Q: What chemical problem does this site pose?

A: The target, the HTH lysR-type domain-containing protein from Pseudomonadota, presents a largely helical surface that mixes greasy side chains with acidic and basic ones. A binder has to cover the former while giving the latter polar partners or access to water.

Q: Here is the target: MKPPKLRLKLTFDSGLTVGPGKADLLQGIAAEGSISAAGRRMKMSYKRAWMLVEEMNAVFEAPLVESSRGGASGGGARLTATGEAVLAHYRRLEAITLEQGASEIAGITQLLKPQAD
And the starting nanobody, numbered sequentially rather than by an antibody scheme: QVQLQESGGGLVQAGDSLRLSCAASGRTSSIIATGWFRQAPGKEREFVAGINKKNGITHYADFVKGRFTISRDNVKNTVYLQMNSLKPEDTAVYYCAALLEFETEGGYETALYWGQGTQVTVSS

Modelled complex:
């Protein structure tokens, strides 16, 4: 039996969500330095990645992603301090849930019908 | 609902400049970002540039390489794309897109609305 994947989504009263898609996008931007490259690693279109960045930059008190402009390039992007903080909080929540919730995940797993491995 | 009207396209030679305009009307207060996309024959529509209405932060596709500048005039509800040093590879229909937010019974949702497009043709 493969371990289950944890996909946490925070849903706020406004309807805004912060889940693994947005977190993975922020992490990809930090690693790749561009929205398009982050999207490609996630098999996400640049249109979709741009929409998520613009949503996040509109709904948080400070922007999460800014242009880096790296030299003459028009395509660079990086996380702001707020973007880094949001990503760090989300990843810590994931880690806490996996560590502190392992017995509950195992409990659910044990109630699954047996499958041919 | 929002309506987007592009203008400023045309036929130019390599090295020339053009300025595209995207005028928004209707529910413009719901716009959170405006972007430009382009579609060449036989290709998928691709992102060119975008600007966030709240904070003015801009983003550009890698191929822009500093040649294009997106800007806005909030009084006119108009977003511009200044295109300099045009190349034959920039030939495409350019579309304006507005990202809107809505309150629904399920909470917050977003949707992307498109203009009709304006043709840009760059001859060598």
């Amino acid at each position: 039996m493969k371990p289950p994947k944890l996909r946490l989504k925070l849903t706020f009263d406004s309807g805004l969500t912060v889940g693994p898609g947005k977190a993975d996008l922020l992490q990809g931007i930090a690693a790749e330095g561009s929205i398009s490259a982050a999207g490609r690693r996630m098999k996400m279109s640049y249109k979709r990645a741009w929409m998520l960045v613009e949503e996040m930059n509109a709904v948080f008190e400070a922007p999460l992603v800014e242009s880096s402009r790296g030299g003459a390039s028009g395509g660079g992007a990086r996380l702001t301090a707020t973007g880094e903080a949001v990503l760090a909080h989300y990843r810590r929540l994931e880690a806490i849930t996996l560590e502190q919730g392992a017995s509950e995940i195992a409990g659910i797993t044990q109630l699954l019908k047996p499958q041919a491995d | 609902q929002v309506q987007l009207q592009e203008s400023g396209g045309g036929l130019v030679q390599a090295g020339d400049s053009l300025r595209l305009s995207c005028a928004a009307s209707g529910r413009t207060s719901s716009i959170i970002a405006t972007g430009w996309f382009r579609q060449a024959p036989g290709k998928e529509r691709e992102f060119v540039a975008g600007i966030n209405k709240k904070n003015g932060i801009t983003h550009y596709a890698d191929f822009v390489k500093g040649r294009f500048t997106i800007s806005r005039d909030n009084v006119k509800n108009t977003v511009y794309l200044q295109m300099n040093s045009l190349k034959p590879e920039d030939t495409a229909v350019y579309y304006c897109a507005a990202l809107l937010e809505f309150e629904t019974e399920g909470g917050y949702e977003t949707a992307l609305y498109w203009g009709q497009g304006t043709q840009v043709t760059v001859s060598s």
What holds them together?

A: The structures are models, and every effect on binding comes from calculation rather than experiment. The binder's Ala33, Phe37 and Phe47 surround the target's Trp50, its CDR2 hydrogen-bonds around the target's Glu54, and its CDR3 covers the target's Met51 and Val59.

Q: What does the swap N52S do, in CDR2?

A: The predicted effect is strongly negative. The binder's Asn52 hydrogen-bonds to both the side chain and backbone of the target's Glu54. With the shorter serine, no reliable pose emerges, so this design may depend on that double grip.

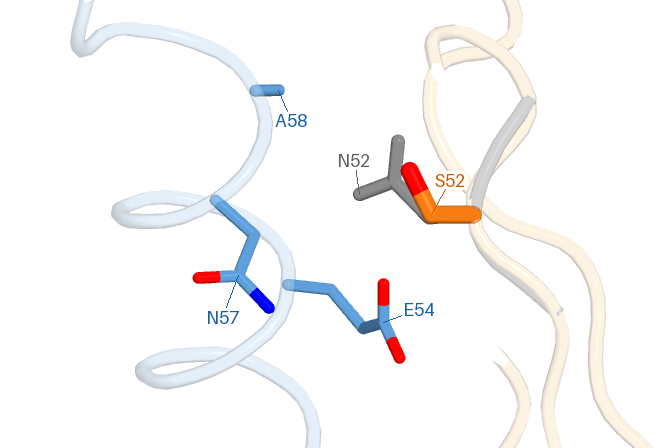
N52S overlaid on the earlier pose near target Glu54, with the old side chain gray, the new one orange and target residues blue. Throughout, dashed lines are the polar contacts of just the one model drawn; the discussion ignores those that don't recur across predictions.

Q: What about I51V/Y108R?

A: The pair comes out ahead in the prediction and becomes the best design so far. In CDR2, either residue at 51 only grazes the target's Glu54. In CDR3, Tyr108 makes a backbone hydrogen bond with the target's Ser14 and lies against Gly15, Glu55 and Val59; arginine instead rests on Gly15, Leu16 and Val59. Its flexible chain may fit better, but neither swap can be credited alone.

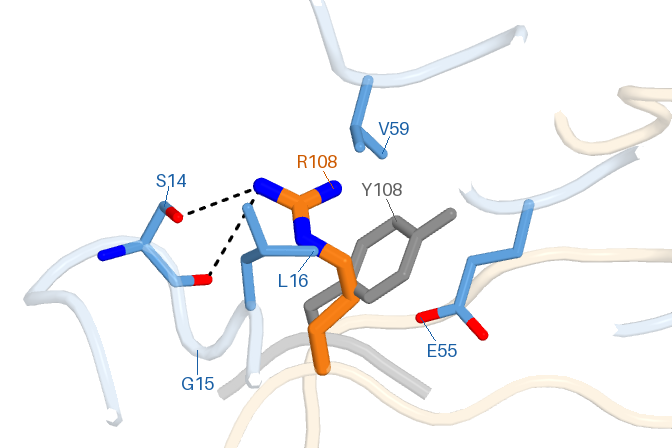
Y108R beside target Ser14, Gly15, Leu16, Glu55 and Val59.

Q: And E105D, in CDR3?

A: It is predicted to be neutral and is not kept. Neither acid holds a steady contact with the target. The binder's Arg108 loses touch with the target's Leu16, at no apparent cost.

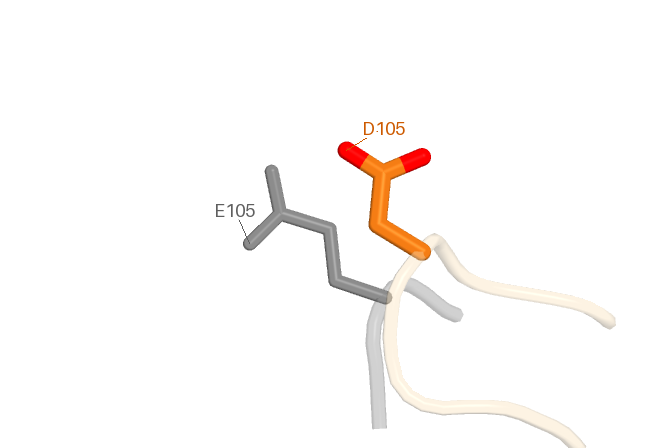
E105D, with no target residue near enough to draw.

Q: How does G50D fare, in CDR2?

A: It falls far behind in the prediction. The binder's Gly50 just brushes the target's Trp50, and the aspartate variant has no dependable pose. Glycine probably leaves room for the ring, where aspartate would add both bulk and a buried charge.

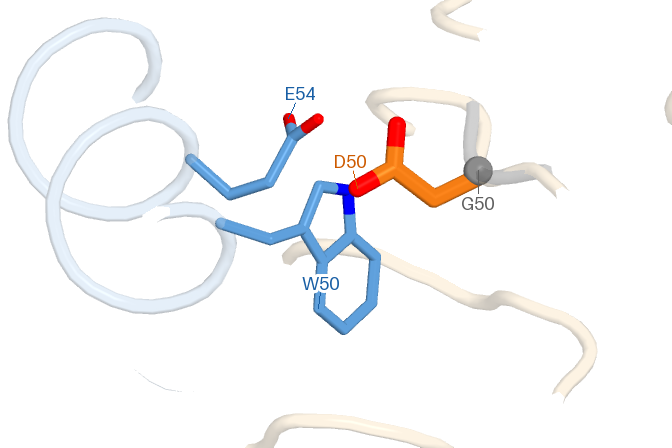
G50D overlaid on the earlier pose, by target Trp50 and Glu54.

Q: What happens with R108W?

A: It is predicted to be strongly deleterious. Arginine lies along the target's Gly15, Leu16 and Val59, while tryptophan leaves the binder's placement uncertain. Since tyrosine is accommodated here, the trouble may be the size of the double ring.

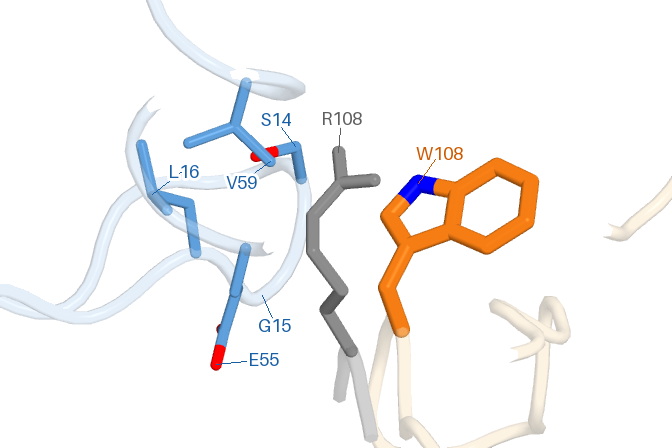
R108W near target Gly15, Leu16 and Val59.

Q: And I57T/R108K?

A: The predicted effect is negative. In CDR2, Ile57 sits against the target's Pro63 and Glu66, which the smaller threonine only skims. Lys108 touches the target's Ser14 and Gly15 but gives up Leu16 and Val59. The binder's His59 and Tyr60 gain contacts, yet thinner packing at either swapped position may outweigh them.

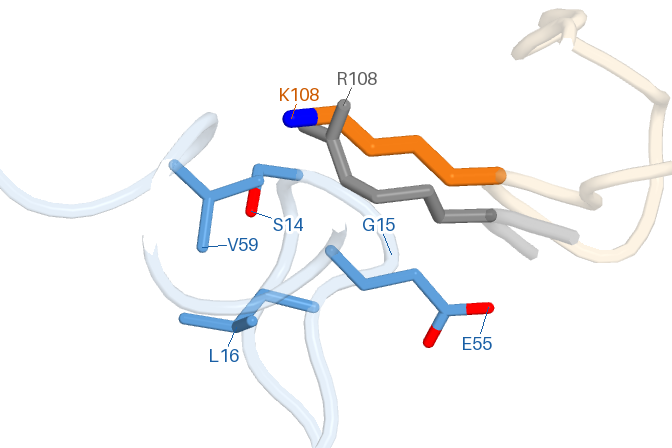
R108K near target Ser14, Gly15, Leu16 and Val59.

Q: The next step is G35P/G50R. What follows?

A: This comes out far behind in the prediction. Both binder glycines, in CDR1 and CDR2, lightly touch the target's Trp50, and the variant finds no convincing pose. Arginine could crowd the ring and proline could distort the backbone; their effects cannot be separated.

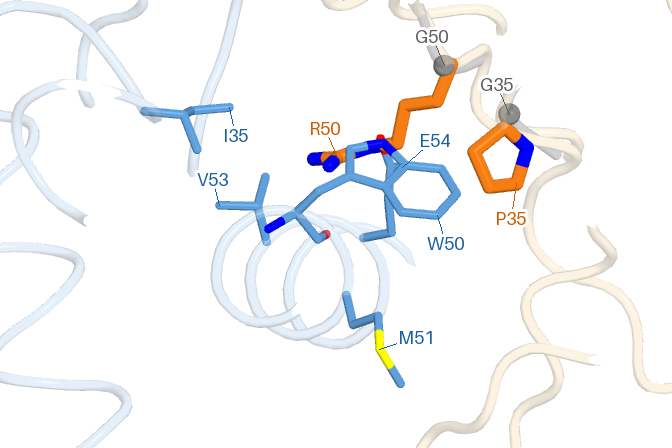
G35P/G50R overlaid on the earlier pose, around target Trp50 and Glu54.

Q: What does N55R do, in CDR2?

A: The swap is predicted to be deleterious. The binder's Asn55 hydrogen-bonds to the backbone of the target's Asn57, whereas arginine reaches the Glu61 backbone and Pro63. Meanwhile the binder's Asn52 loses its bond to the target's Glu54 backbone, and its Lys54 lets go of the target's Ala58. The long side chain may shift the loop.

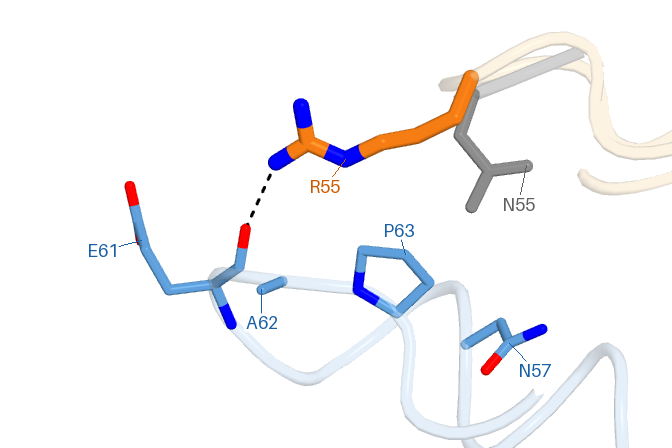
N55R near target Asn57, Glu61 and Pro63.

Q: How about K54D/T110Y?

A: The predicted effect is large and negative. The binder's Lys54 hydrogen-bonds to the target backbone at Ala58 and Phe60, and Thr110 in CDR3 rests against the target's Glu55. The variant has no trustworthy pose. Aspartate cannot donate lysine's bonds and tyrosine may be too bulky, so either could be responsible.

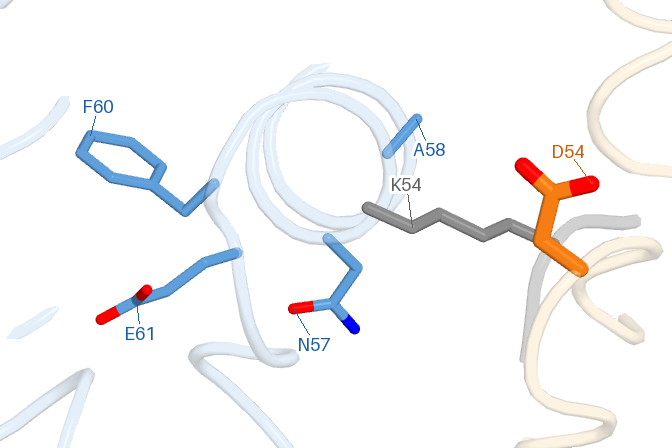
K54D near target Ala58, Phe60 and Glu61.

Q: What does N52S do in the design carrying I51V/Y108R?

A: Here it is predicted to be beneficial, giving a new best design so far. Serine keeps the hydrogen bond to the target's Glu54 side chain but drops the one to its backbone, and the binder's Lys54 loses the target's Ala58. These contacts explain neither the gain nor the reversal from the first step. The swap's value seems to depend on its background.

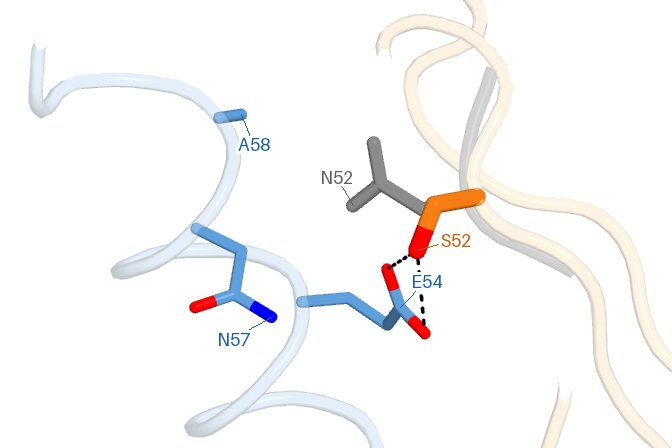
N52S near target Glu54, Asn57 and Ala58.

Q: And K54Y?

A: The prediction puts it far behind. The binder's Lys54 bonds to the backbone of the target's Phe60, while tyrosine makes no lasting contact. A flexible, positive donor probably suits the backbone carbonyls at this helix end better than a ring does.

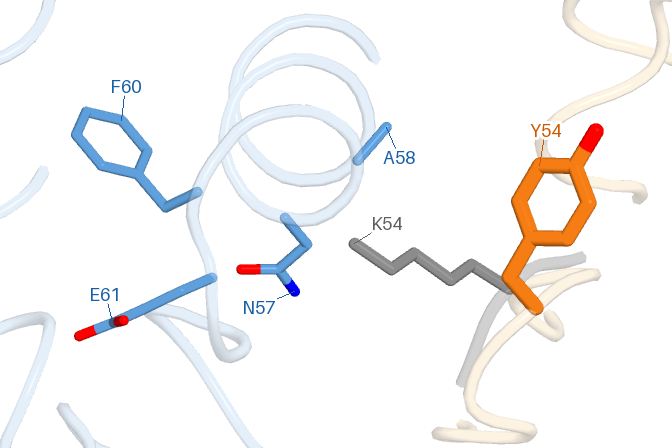
K54Y near target Ala58, Phe60 and Glu61.

Q: What about E101R, in CDR3?

A: The predicted effect is positive, and this becomes the best design so far. Glutamate hardly reaches the target's Val59. Arginine lies against it, forms a salt bridge with the target's Glu55 and hydrogen-bonds to the Ser14 backbone. Replacing like charges with opposite ones plausibly drives the gain. The binder's Thr110 and Asp62 also gain hydrogen bonds to the target's Glu55 and Ser36, respectively, though its Arg108 leaves the target's Gly15.

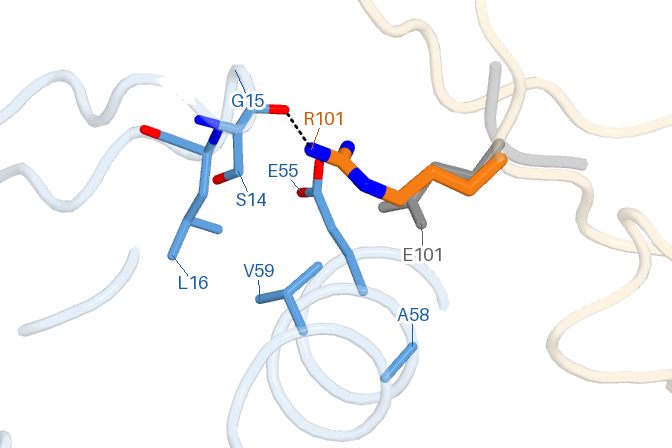
E101R near target Ser14, Glu55 and Val59.

Q: How does T58P fare, in CDR2?

A: It comes out level in the prediction, so threonine stays. Both residues hydrogen-bond to the target's Ser67 through their backbone, which suggests that the side chain matters little.

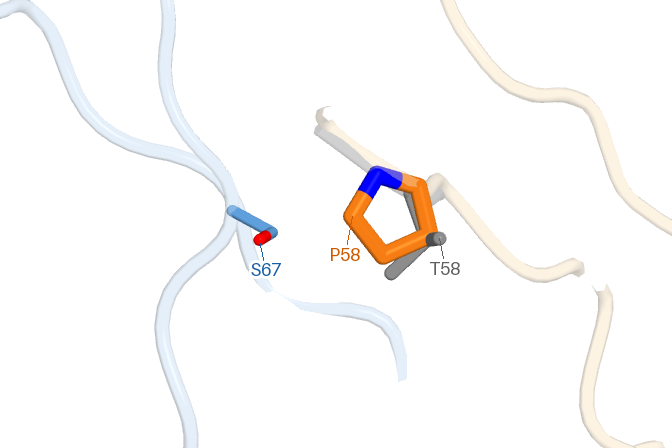
T58P beside target Ser67.

Q: And G35Y/L112Y?

A: Together they are predicted to be strongly deleterious. The binder's Gly35 borders the target's Trp50, and Leu112 in CDR3 fits against the target's Lys47 and Met51. With two tyrosines, the model settles on no clear pose. Either ring might overfill this region.

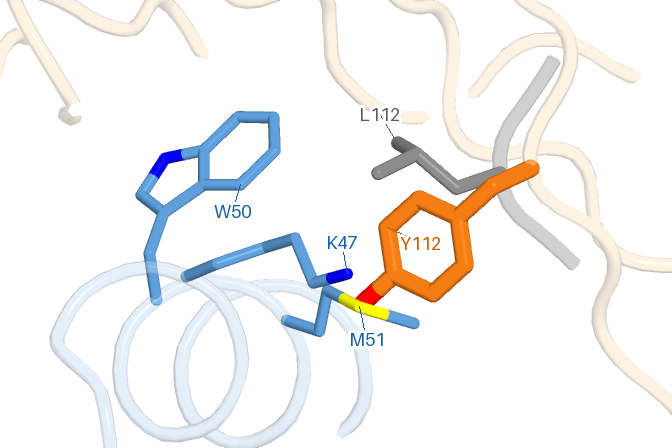
L112Y overlaid on the earlier pose, by target Lys47, Trp50 and Met51.

Q: What does I32R do, in CDR1?

A: Its predicted effect is sharply negative. The binder's Ile32 covers the target's Ala58, and the arginine variant cannot be placed reliably. That small nonpolar patch likely suits a compact hydrocarbon better than a long, charged chain.

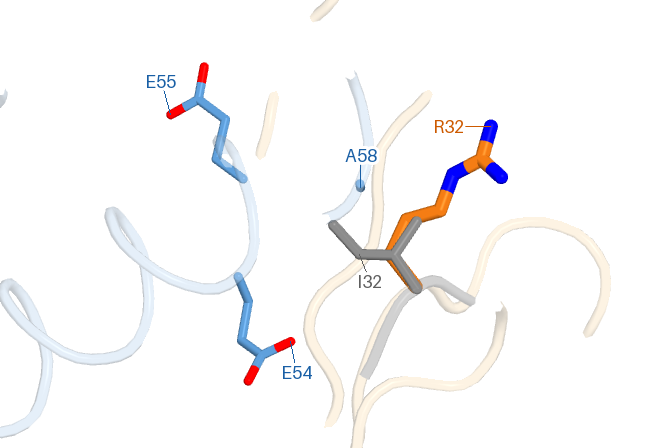
I32R near target Glu54, Glu55 and Ala58.

Q: Which design is best overall?

A: The one carrying I51V/N52S/E101R/Y108R, which comes out far ahead of the start in the prediction and has a confidently modelled interface.

Its sequence is: QVQLQESGGGLVQAGDSLRLSCAASGRTSSIIATGWFRQAPGKEREFVAGVSKKNGITHYADFVKGRFTISRDNVKNTVYLQMNSLKPEDTAVYYCAALLRFETEGGRETALYWGQGTQVTVSS

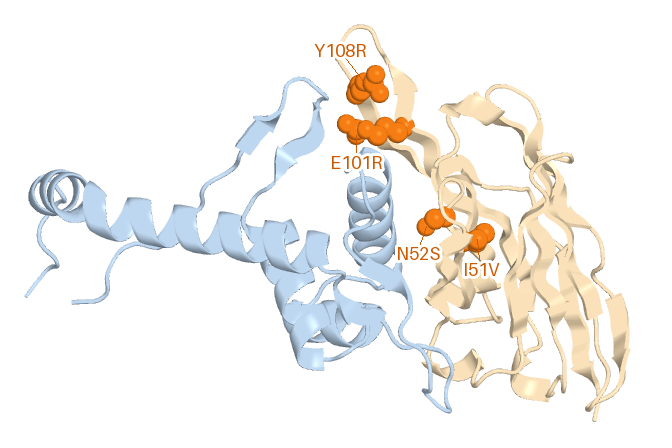
The final complex, with the target pale blue, the binder pale orange and the changed side chains as orange spheres.

Q: What does this target want from a binder?

A: The predictions favor a nonpolar cradle for the target's Trp50, built from the binder's Ala33, Phe37 and Phe47, with glycines at 35 and 50 apparently leaving room. They also favor keeping aliphatic residues nearby: the binder's Ile32 on the target's Ala58, Ile57 on Pro63, and Leu99 and Leu112 on Met51.

The target's acids and backbone call for hydrogen-bond donors: the binder's Arg101 for Glu55, Lys54 for the Phe60 backbone, and a small polar residue at 52 for Glu54, with serine preferred only in the later background. Arginine at binder position 108 is favored, though it arrives together with Val51.

The predictions argue against crowding the target's Trp50, placing tryptophan at binder position 108 or replacing the binder's Lys54 with tyrosine. Positive charge also needs a suitable partner: arginine is predicted to help at binder position 101 but to hurt at 32 and 55.